Shaping a minibinder against an alphaproteobacterial transcriptional regulator

The binder covers a mostly helical surface of a transcriptional regulator from Alphaproteobacteria. Helices from near both ends of the target chain contribute leucine, isoleucine, methionine and phenylalanine side chains, with arginines scattered among them and an acidic stretch to one side. The binder has 68 residues and meets this surface with three helices. All structures and effects on binding described here are computed predictions, not laboratory measurements.

Target sequence: MADPLGFLIADISRLMRRRFDERARVLGVTRPQWRLMLALSRNEGANQGTLAELIDVEPITLCRMVDRLQESGLVERRADPADRRAWRIYLTDEARPLLDELRAVGADLFEIAMAGLNPAERDALSASLERVRDNLDQRTPSPQKAQANG

Starting binder sequence: SRARIARALFLGLLRYAKSLARTKEGRREARERAGDALWLMNFYEPTPSEEDEFVDFLRELRRLEARD

Predicted starting complex, target first:
């Protein structure tokens, strides 16, 4: 039997991500490019192997993606002091404004998705989804758990 | 509250993708949903445990797809 909530979550997420792709391309950023840039923003200085795992691509594909971003001045490679056969990848200062724009696109899509929901409704939605997650996580339920850290 | 919603969607989507991956017929969609989950993870600060769970799922999905 289909899980209506699961289908709904999947459709919402898919639609938001597809709109993000479209908006990113208007900024001149392809899907491979924003995937790598956003992963780097969370993992500055990560080696290429770690990045490839995080964004689910083959190492050779990751290398080509890094080459293209480096050619655009958005990333740079530095030798990994802990492993001479590895590179650490860093965002350049030129990448920062573009990353800010990409994050703003994502934030705007969440606002578009929540259009018509007032702040109380948005809080209730968050709390309900967190409770569903907690129930499915098989840990001790915490219905009184504070929502201080979203 | 964007981060809270993004995290909730990510965790729910990851569970849904795992359910899809249990069958050969569901694995193509599971791959698509994993990509959407990866995108969602960028709009909150995942814990190391949450990142590890996601990476572990991706490894398992690759293993299953190689047998398909």
């Amino acid at each position: 039997m289909a899980d209506p909530l699961g289908f709904l979550i999947a459709d919402i997420s898919r639609l938001m991500r597809r709109r993000f792709d479209e908006r990113a391309r208007v900024l001149g950023v392809t899907r491979p490019q924003w995937r790598l840039m956003l992963a780097l923003s969370r993992n500055e200085g990560a080696n290429q192997g770690t990045l490839a795992e995080l964004i689910d691509v083959e190492p050779i594909t990751l290398c080509r993606m890094v080459d293209r971003l480096q050619e655009s001045g958005l990333v740079e490679r530095r030798a990994d002091p802990a492993d001479r056969r590895a590179w650490r990848i860093y965002l350049t200062d030129e990448a920062r404004p573009l990353l800010d724009e990409l994050r703003a696109v994502g934030a705007d899509l969440f606002e578009i998705a929540m259009a018509g929901l007032n702040p109380a409704e948005r809080d209730a939605l968050s709390a309900s989804l967190e409770r569903v997650r907690d129930n499915l996580d098989q840990r001790t339920p915490s219905p009184q758990k504070a929502q201080a850290n979203g | 509250s964007r981060a809270r919603i993004a995290r909730a969607l990510f965790l729910g989507l990851l569970r849904y993708a795992k359910s899809l991956a249990r069958t050969k017929e569901g694995r193509r969609e599971a791959r698509e949903r994993a990509g959407d989950a990866l995108w969602l993870m960028n709009f909150y600060e995942p814990t190391p445990s949450e990142e590890d769970e996601f990476v572990d799922f991706l490894r398992e999905l690759r293993r299953l797809e190689a047998r398909d």

Each variant is made from, and compared with, the best design so far, called the reference. The starting binder is the first reference.

1. Leu38Lys with Asn42Asp is predicted to destabilize the complex greatly. In helix 2 of the reference, Leu38 rests on target Ile55, while Asn42 touches target Leu38, hydrogen-bonds to target Arg42 and makes a backbone hydrogen bond with target Arg103. The variant cannot be placed reliably on the target. Putting charges beside nonpolar side chains may be costly, but neither mutation can be blamed alone.

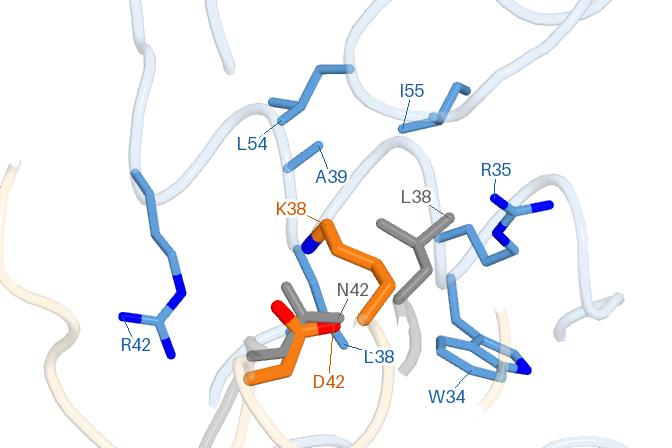
Leu38Lys and Asn42Asp near target Leu38, Arg42 and Ile55, with old side chains in gray, new ones in orange and target residues in blue. Dashes in these pictures mark polar contacts in a single prediction; the text counts only contacts that most of the models share.

2. Arg2Asp with Leu38Ala ranks higher, and both mutations enter the reference. In binder helix 1, Arg2 lies against target Ala107 and Phe110; aspartate keeps only Phe110 and sits near the like charge of target Glu111. Binder Ala38 gives up the contact with target Ile55. These contacts do not explain the gain, and the contribution of each mutation is unknown.

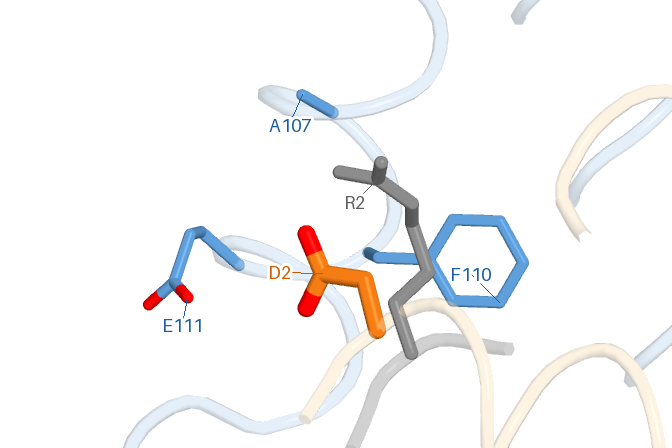
Arg2Asp beside target Ala107, Phe110 and Glu111.

3. With Met41Leu, predicted binding is much weaker. Binder Met41, in helix 2, only grazes target Arg42, yet the leucine variant has no dependable binding arrangement. Leucine is branched and less flexible than methionine, but so faint a contact does not account for so large a loss.

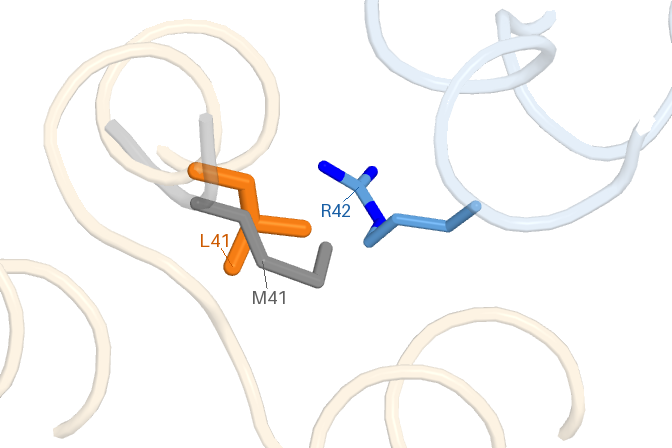
Met41Leu next to target Arg42.

4. Gly12Leu is predicted to stabilize the complex and is carried forward. Glycine in binder helix 1 hardly reaches target Ile9, whereas leucine nestles against target Ile9, Leu129 and Arg133. It probably fills a vacant, largely nonpolar space, since even arginine offers a hydrocarbon stem to pack against. Leucine also favors a helix more than glycine does.

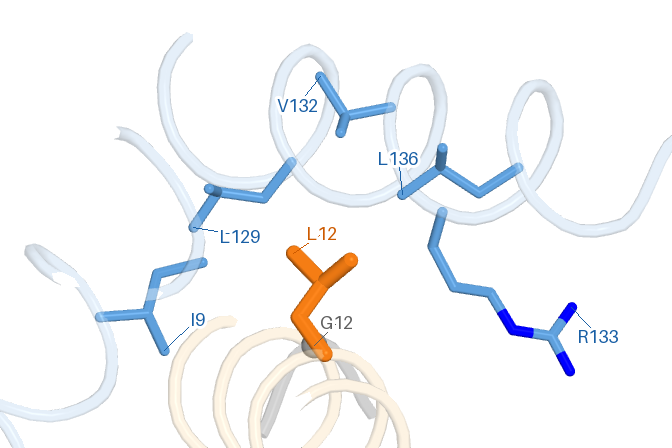
Gly12Leu among target Ile9, Leu129, Val132, Arg133 and Leu136.

5. The Phe43Leu variant is predicted to bind worse. Phe43, in binder helix 2, contacts target Phe20, Gly106 and Phe110. Leucine no longer reaches Phe20, and neighboring binder Asn42 loses its backbone hydrogen bond with target Arg103. In these surroundings the smaller side chain seems to fill the aromatic site less well, and new contacts along binder helix 1 do not make up the difference.

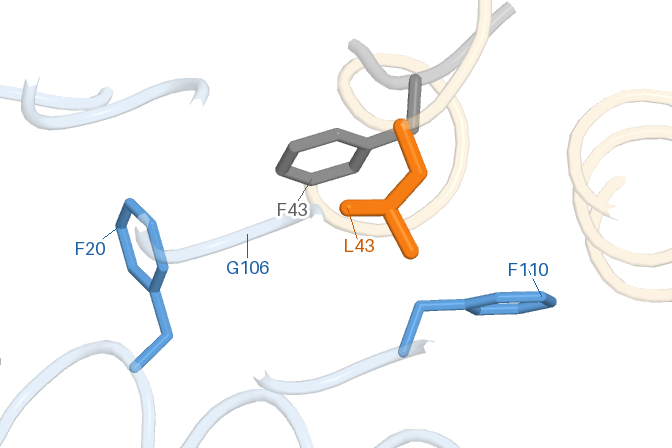
Phe43Leu with target Phe20, Gly106 and Phe110.

6. Tyr16Asn combined with Met41Asp ranks far lower. Binder Tyr16, in helix 1, spreads across target Met1, Asp3, Gly6, Phe7 and Ala10, while binder Met41 merely brushes target Arg42. No trustworthy complex emerges for the variant. Losing the broad ring is a plausible cause, but position 41 is also sensitive, as variant 3 shows.

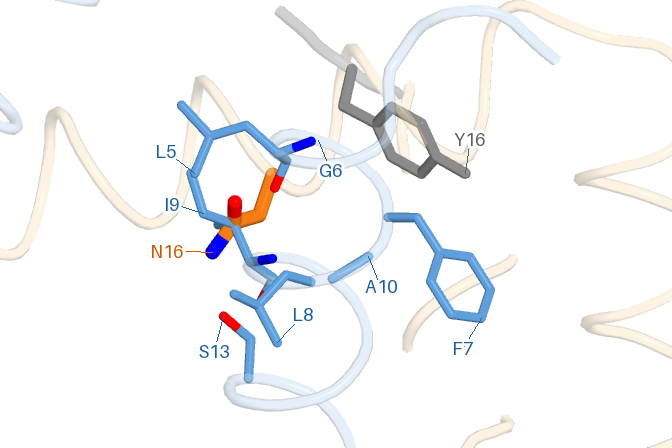
Tyr16Asn, overlaid on the reference pose, near target Gly6, Phe7, Ile9 and Ala10.

7. With Phe43Val, the modelled interface deteriorates sharply. Valine keeps no lasting contact with the target, abandoning target Phe20, Gly106 and Phe110. The single mutations here suggest that reach matters: leucine retains part of the packing and costs less than the shorter valine. Valine also branches close to the backbone, which tends to suit helices poorly.

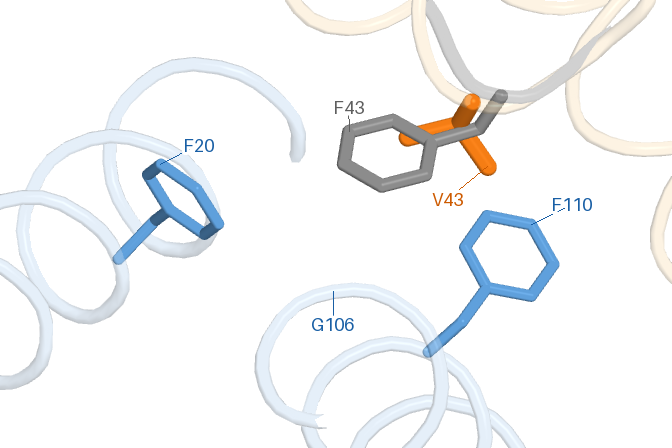
Phe43Val with target Phe20, Gly106 and Phe110.

8. Leu58His makes predicted binding much weaker. Both side chains, in binder helix 3, lie against target Asp56, and although nearby binder Glu51 slips off target Leu54, the contacts offer no clear explanation. The more polar histidine might disturb packing within the binder itself.

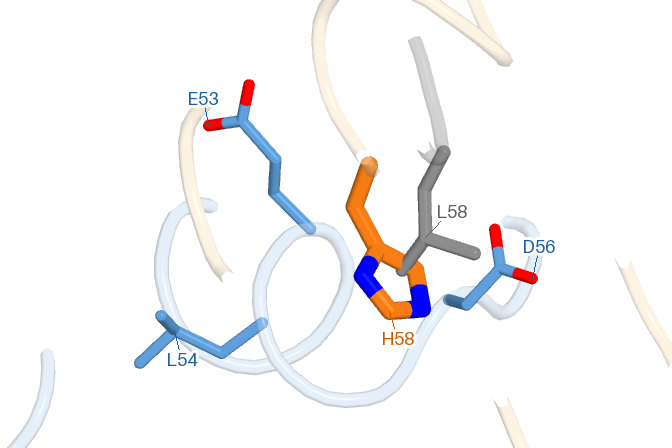
Leu58His near target Glu53, Leu54 and Asp56.

9. Asn42Ser leaves predicted binding about the same, so the reference keeps asparagine. Serine in binder helix 2 still touches target Leu38 but lacks the hydrogen bonds with target Arg42 and Arg103. Those bonds apparently add little, perhaps because water can satisfy the same polar groups.

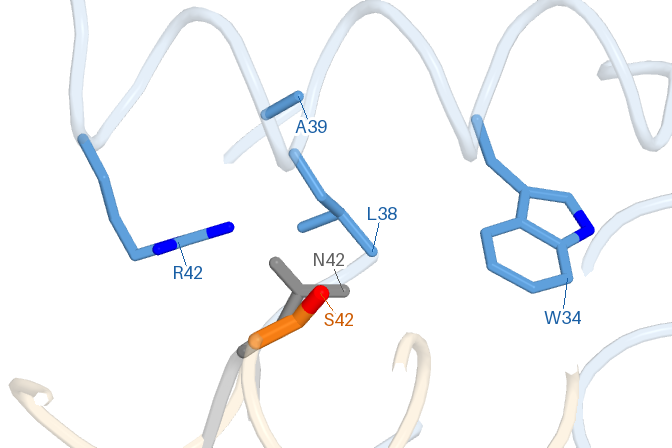
Asn42Ser beside target Trp34, Leu38, Ala39 and Arg42.

10. Together, Arg31Met and Phe43Glu are predicted to destabilize the complex severely. Binder helix 2 loses both the arginine that pairs with target Asp56 and the ring that lies among target Phe20, Gly106 and Phe110, and the variant's position on the target becomes uncertain. A carboxylate in that nonpolar site is a likely problem, though the pair does not isolate it.

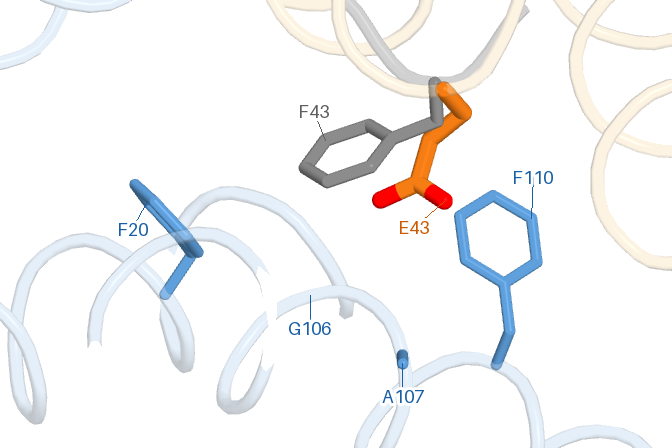
Phe43Glu, overlaid on the reference pose, with target Phe20, Gly106, Ala107 and Phe110.

11. Met41Tyr with Glu51Gln ranks about level with the reference and is not adopted. Binder Tyr41 leans on target Arg42, which methionine scarcely meets. In binder helix 3, Gln51 stays against target Leu54 but loses glutamate's salt bridge to that same arginine. The gain and loss may cancel, or both may be small.

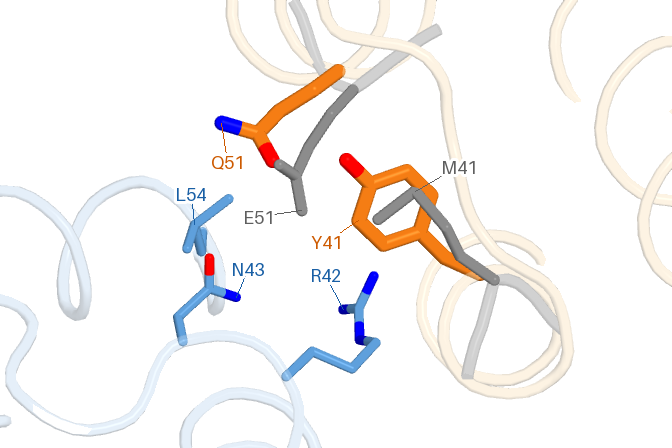
Met41Tyr and Glu51Gln around target Arg42, Asn43 and Leu54.

12. With Asp2Tyr, the modelled interface improves, and tyrosine joins the reference. Aspartate at the start of binder helix 1 touches only target Phe110, while tyrosine also covers target Ala107. The original arginine reaches both too, so the appeal of tyrosine may lie in placing an uncharged ring on a nonpolar patch. Elsewhere, binder Glu51 trades its packing against target Leu54 for a hydrogen bond to target Asn43.

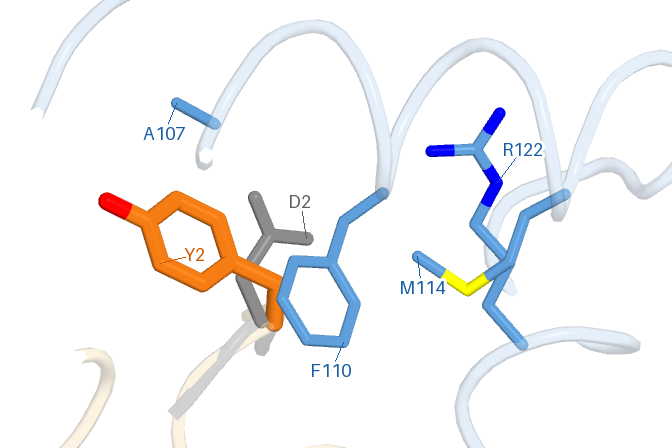
Asp2Tyr near target Ala107, Phe110, Met114 and Arg122.

13. Arg31Asn has no clear effect on predicted binding, and arginine stays. The salt bridge from binder helix 2 to target Asp56 dwindles to a glancing contact. That charge pair seems dispensable, which points further toward Phe43Glu as the trouble in variant 10, although the replacement at position 31 differs.

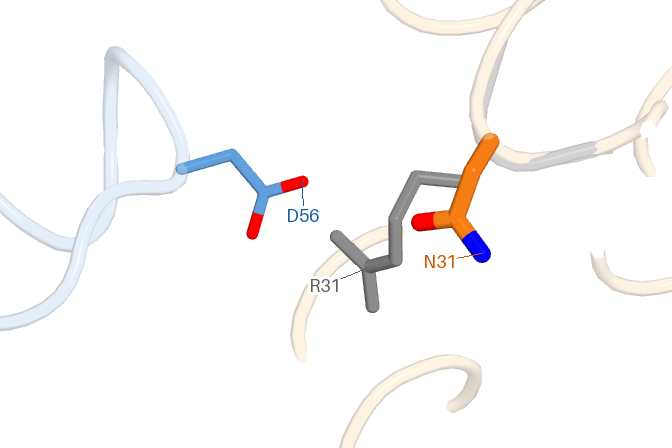
Arg31Asn next to target Asp56.

14. Trp39Phe with Phe43Leu is predicted to bind about as well as the reference, which remains unchanged. In binder helix 2, Phe39 keeps tryptophan's contacts with target Met16, Arg17, Phe20 and Trp34 and adds target Arg31. Binder Leu43 holds target Phe110 but exchanges target Phe20 and Gly106 for Trp34. Because Phe43Leu alone ranks lower, a smaller neighbor one turn away may let leucine settle differently. However, the reference has also gained Tyr2 since that comparison.

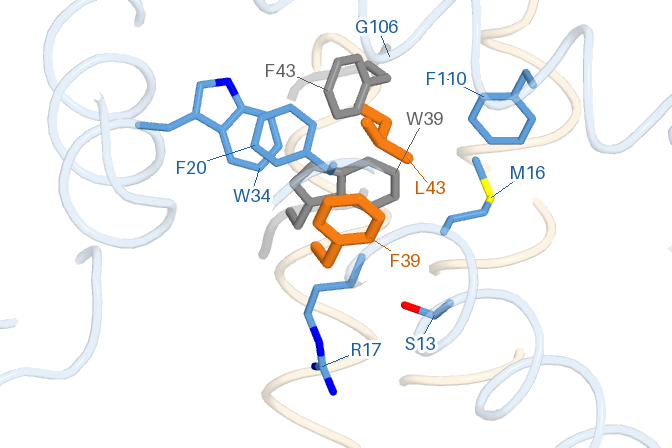
Trp39Phe and Phe43Leu among target Met16, Arg17, Phe20, Trp34 and Phe110.

15. Leu12Trp ranks far lower. Tryptophan keeps target Ile9 and reaches target Gly6, but gives up leucine's contacts with target Leu129 and Arg133. Along the same helix, binder Ile5 loses target Phe110, and binder Tyr16 loses target Asp3 and Gly6. The bulky ring probably does not fit the space and shifts helix 1.

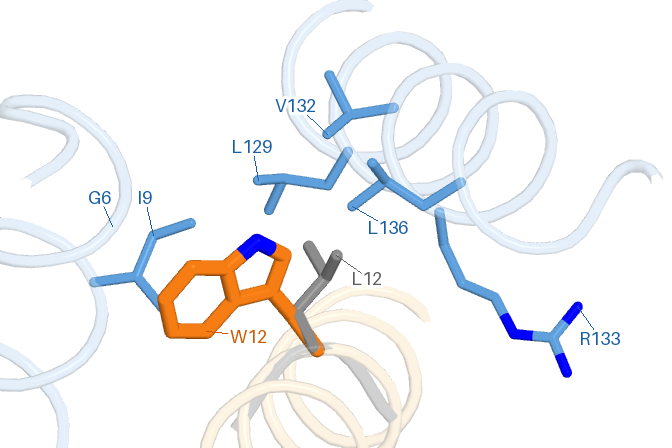
Leu12Trp with target Gly6, Ile9, Leu129 and Arg133.

16. With Phe54Tyr, predicted binding is essentially unchanged, and phenylalanine is retained. Phe54 in binder helix 3 just skims target Leu54, and the added hydroxyl hydrogen-bonds to that residue's backbone. The new bond may only repay the cost of taking its polar groups out of water.

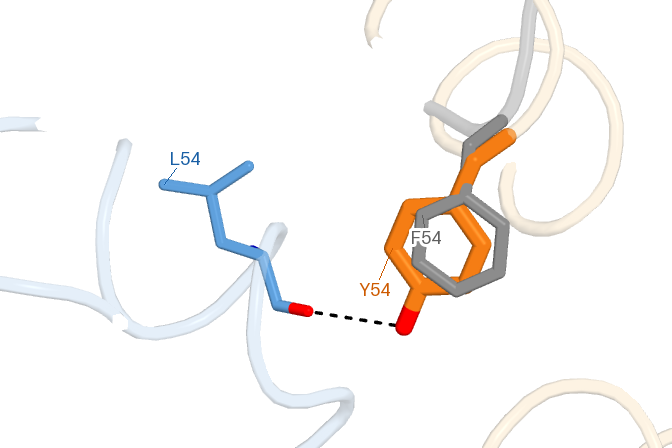
Phe54Tyr beside target Leu54.

17. The Leu12Thr variant is predicted to bind much worse. Threonine touches target Ile9 but falls short of target Leu129 and Arg133, and binder Tyr16 loses target Asp3. Taken with glycine and tryptophan, this small polar side chain suggests that position 12 needs a medium-sized nonpolar group to span the two target helices.

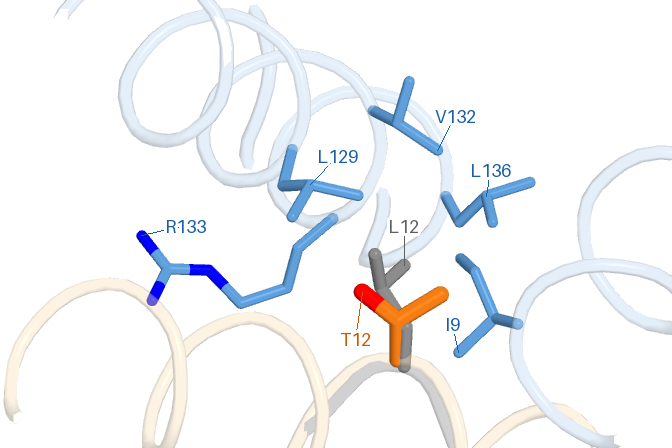
Leu12Thr among target Ile9, Leu129, Val132 and Arg133.

18. Arg62Lys ranks about the same and is not carried forward. Arginine in binder helix 3 forms salt bridges with target Asp56 and Glu58, whereas lysine makes no persistent target contact. Pairing with this acidic loop appears to add little, though lysine keeps the positive charge and may preserve a looser attraction.

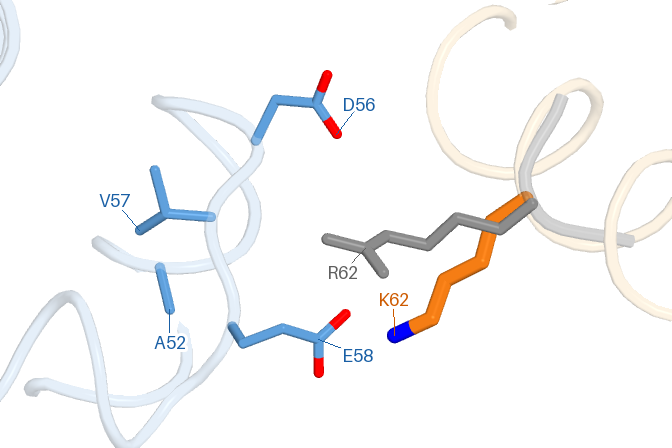
Arg62Lys near target Asp56, Val57 and Glu58.

19. With Leu13Ala, the modelled interface deteriorates greatly. Leu13 in binder helix 1 sits on target Ala10; alanine loses that contact and only brushes target Ile9. Binder Tyr16 also leaves target Phe7 and Ala10, and binder Ile5 leaves target Phe110. Leucine probably helps seat the whole helix, and new hydrogen bonds to target Asp3 and Ser13 do not compensate.

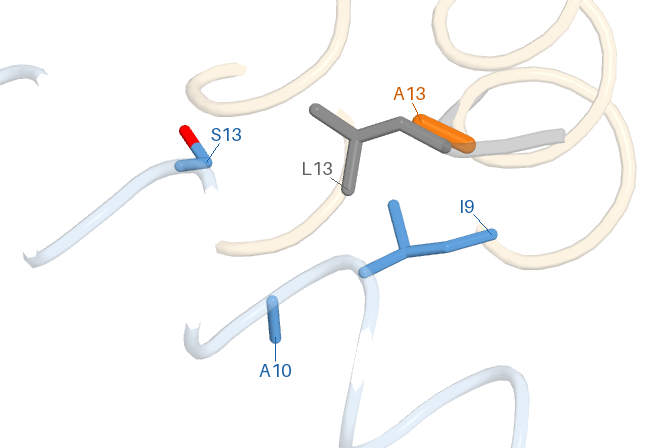
Leu13Ala beside target Ile9, Ala10 and Ser13.

The best design overall is variant 12, which ranks far higher than the starting binder and has a confidently predicted interface. Relative to the start, it carries Arg2Tyr (by way of aspartate), Gly12Leu and Leu38Ala.

Final binder sequence: SYARIARALFLLLLRYAKSLARTKEGRREARERAGDAAWLMNFYEPTPSEEDEFVDFLRELRRLEARD

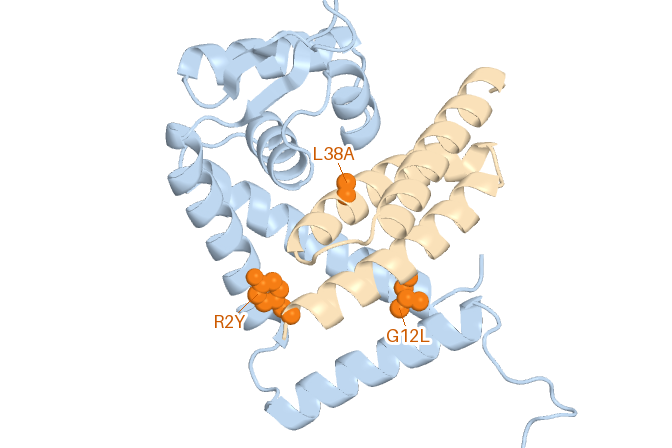
The final complex, with the target in pale blue, the binder in pale orange and the side chains that differ from the start as orange spheres.

For this target, the predictions favor well-fitted nonpolar packing from binder helices 1 and 2. In helix 1, that means tyrosine at position 2 over target Ala107 and Phe110, leucine at 12 between target Ile9, Leu129 and Arg133, and leucine at 13 on target Ala10. Binder Tyr16 also packs broadly, although its contribution is never isolated. In helix 2, the predictions favor phenylalanine at 43 against target Phe20 and Phe110, with leucine matching it only in the variant that also has Phe39. Either tryptophan or phenylalanine serves at 39 in those pairings.

The polar contacts of binder positions 31, 42 and 62 appear more negotiable, and an added hydrogen bond at 54 brings no clear predicted gain. The predictions disfavor a very small, polar or oversized residue at 12, alanine at 13, valine at 43 and, less certainly, new charges at 38, 42 or 43. They also disfavor leucine at 41 and histidine at 58, so even positions with little target contact need care.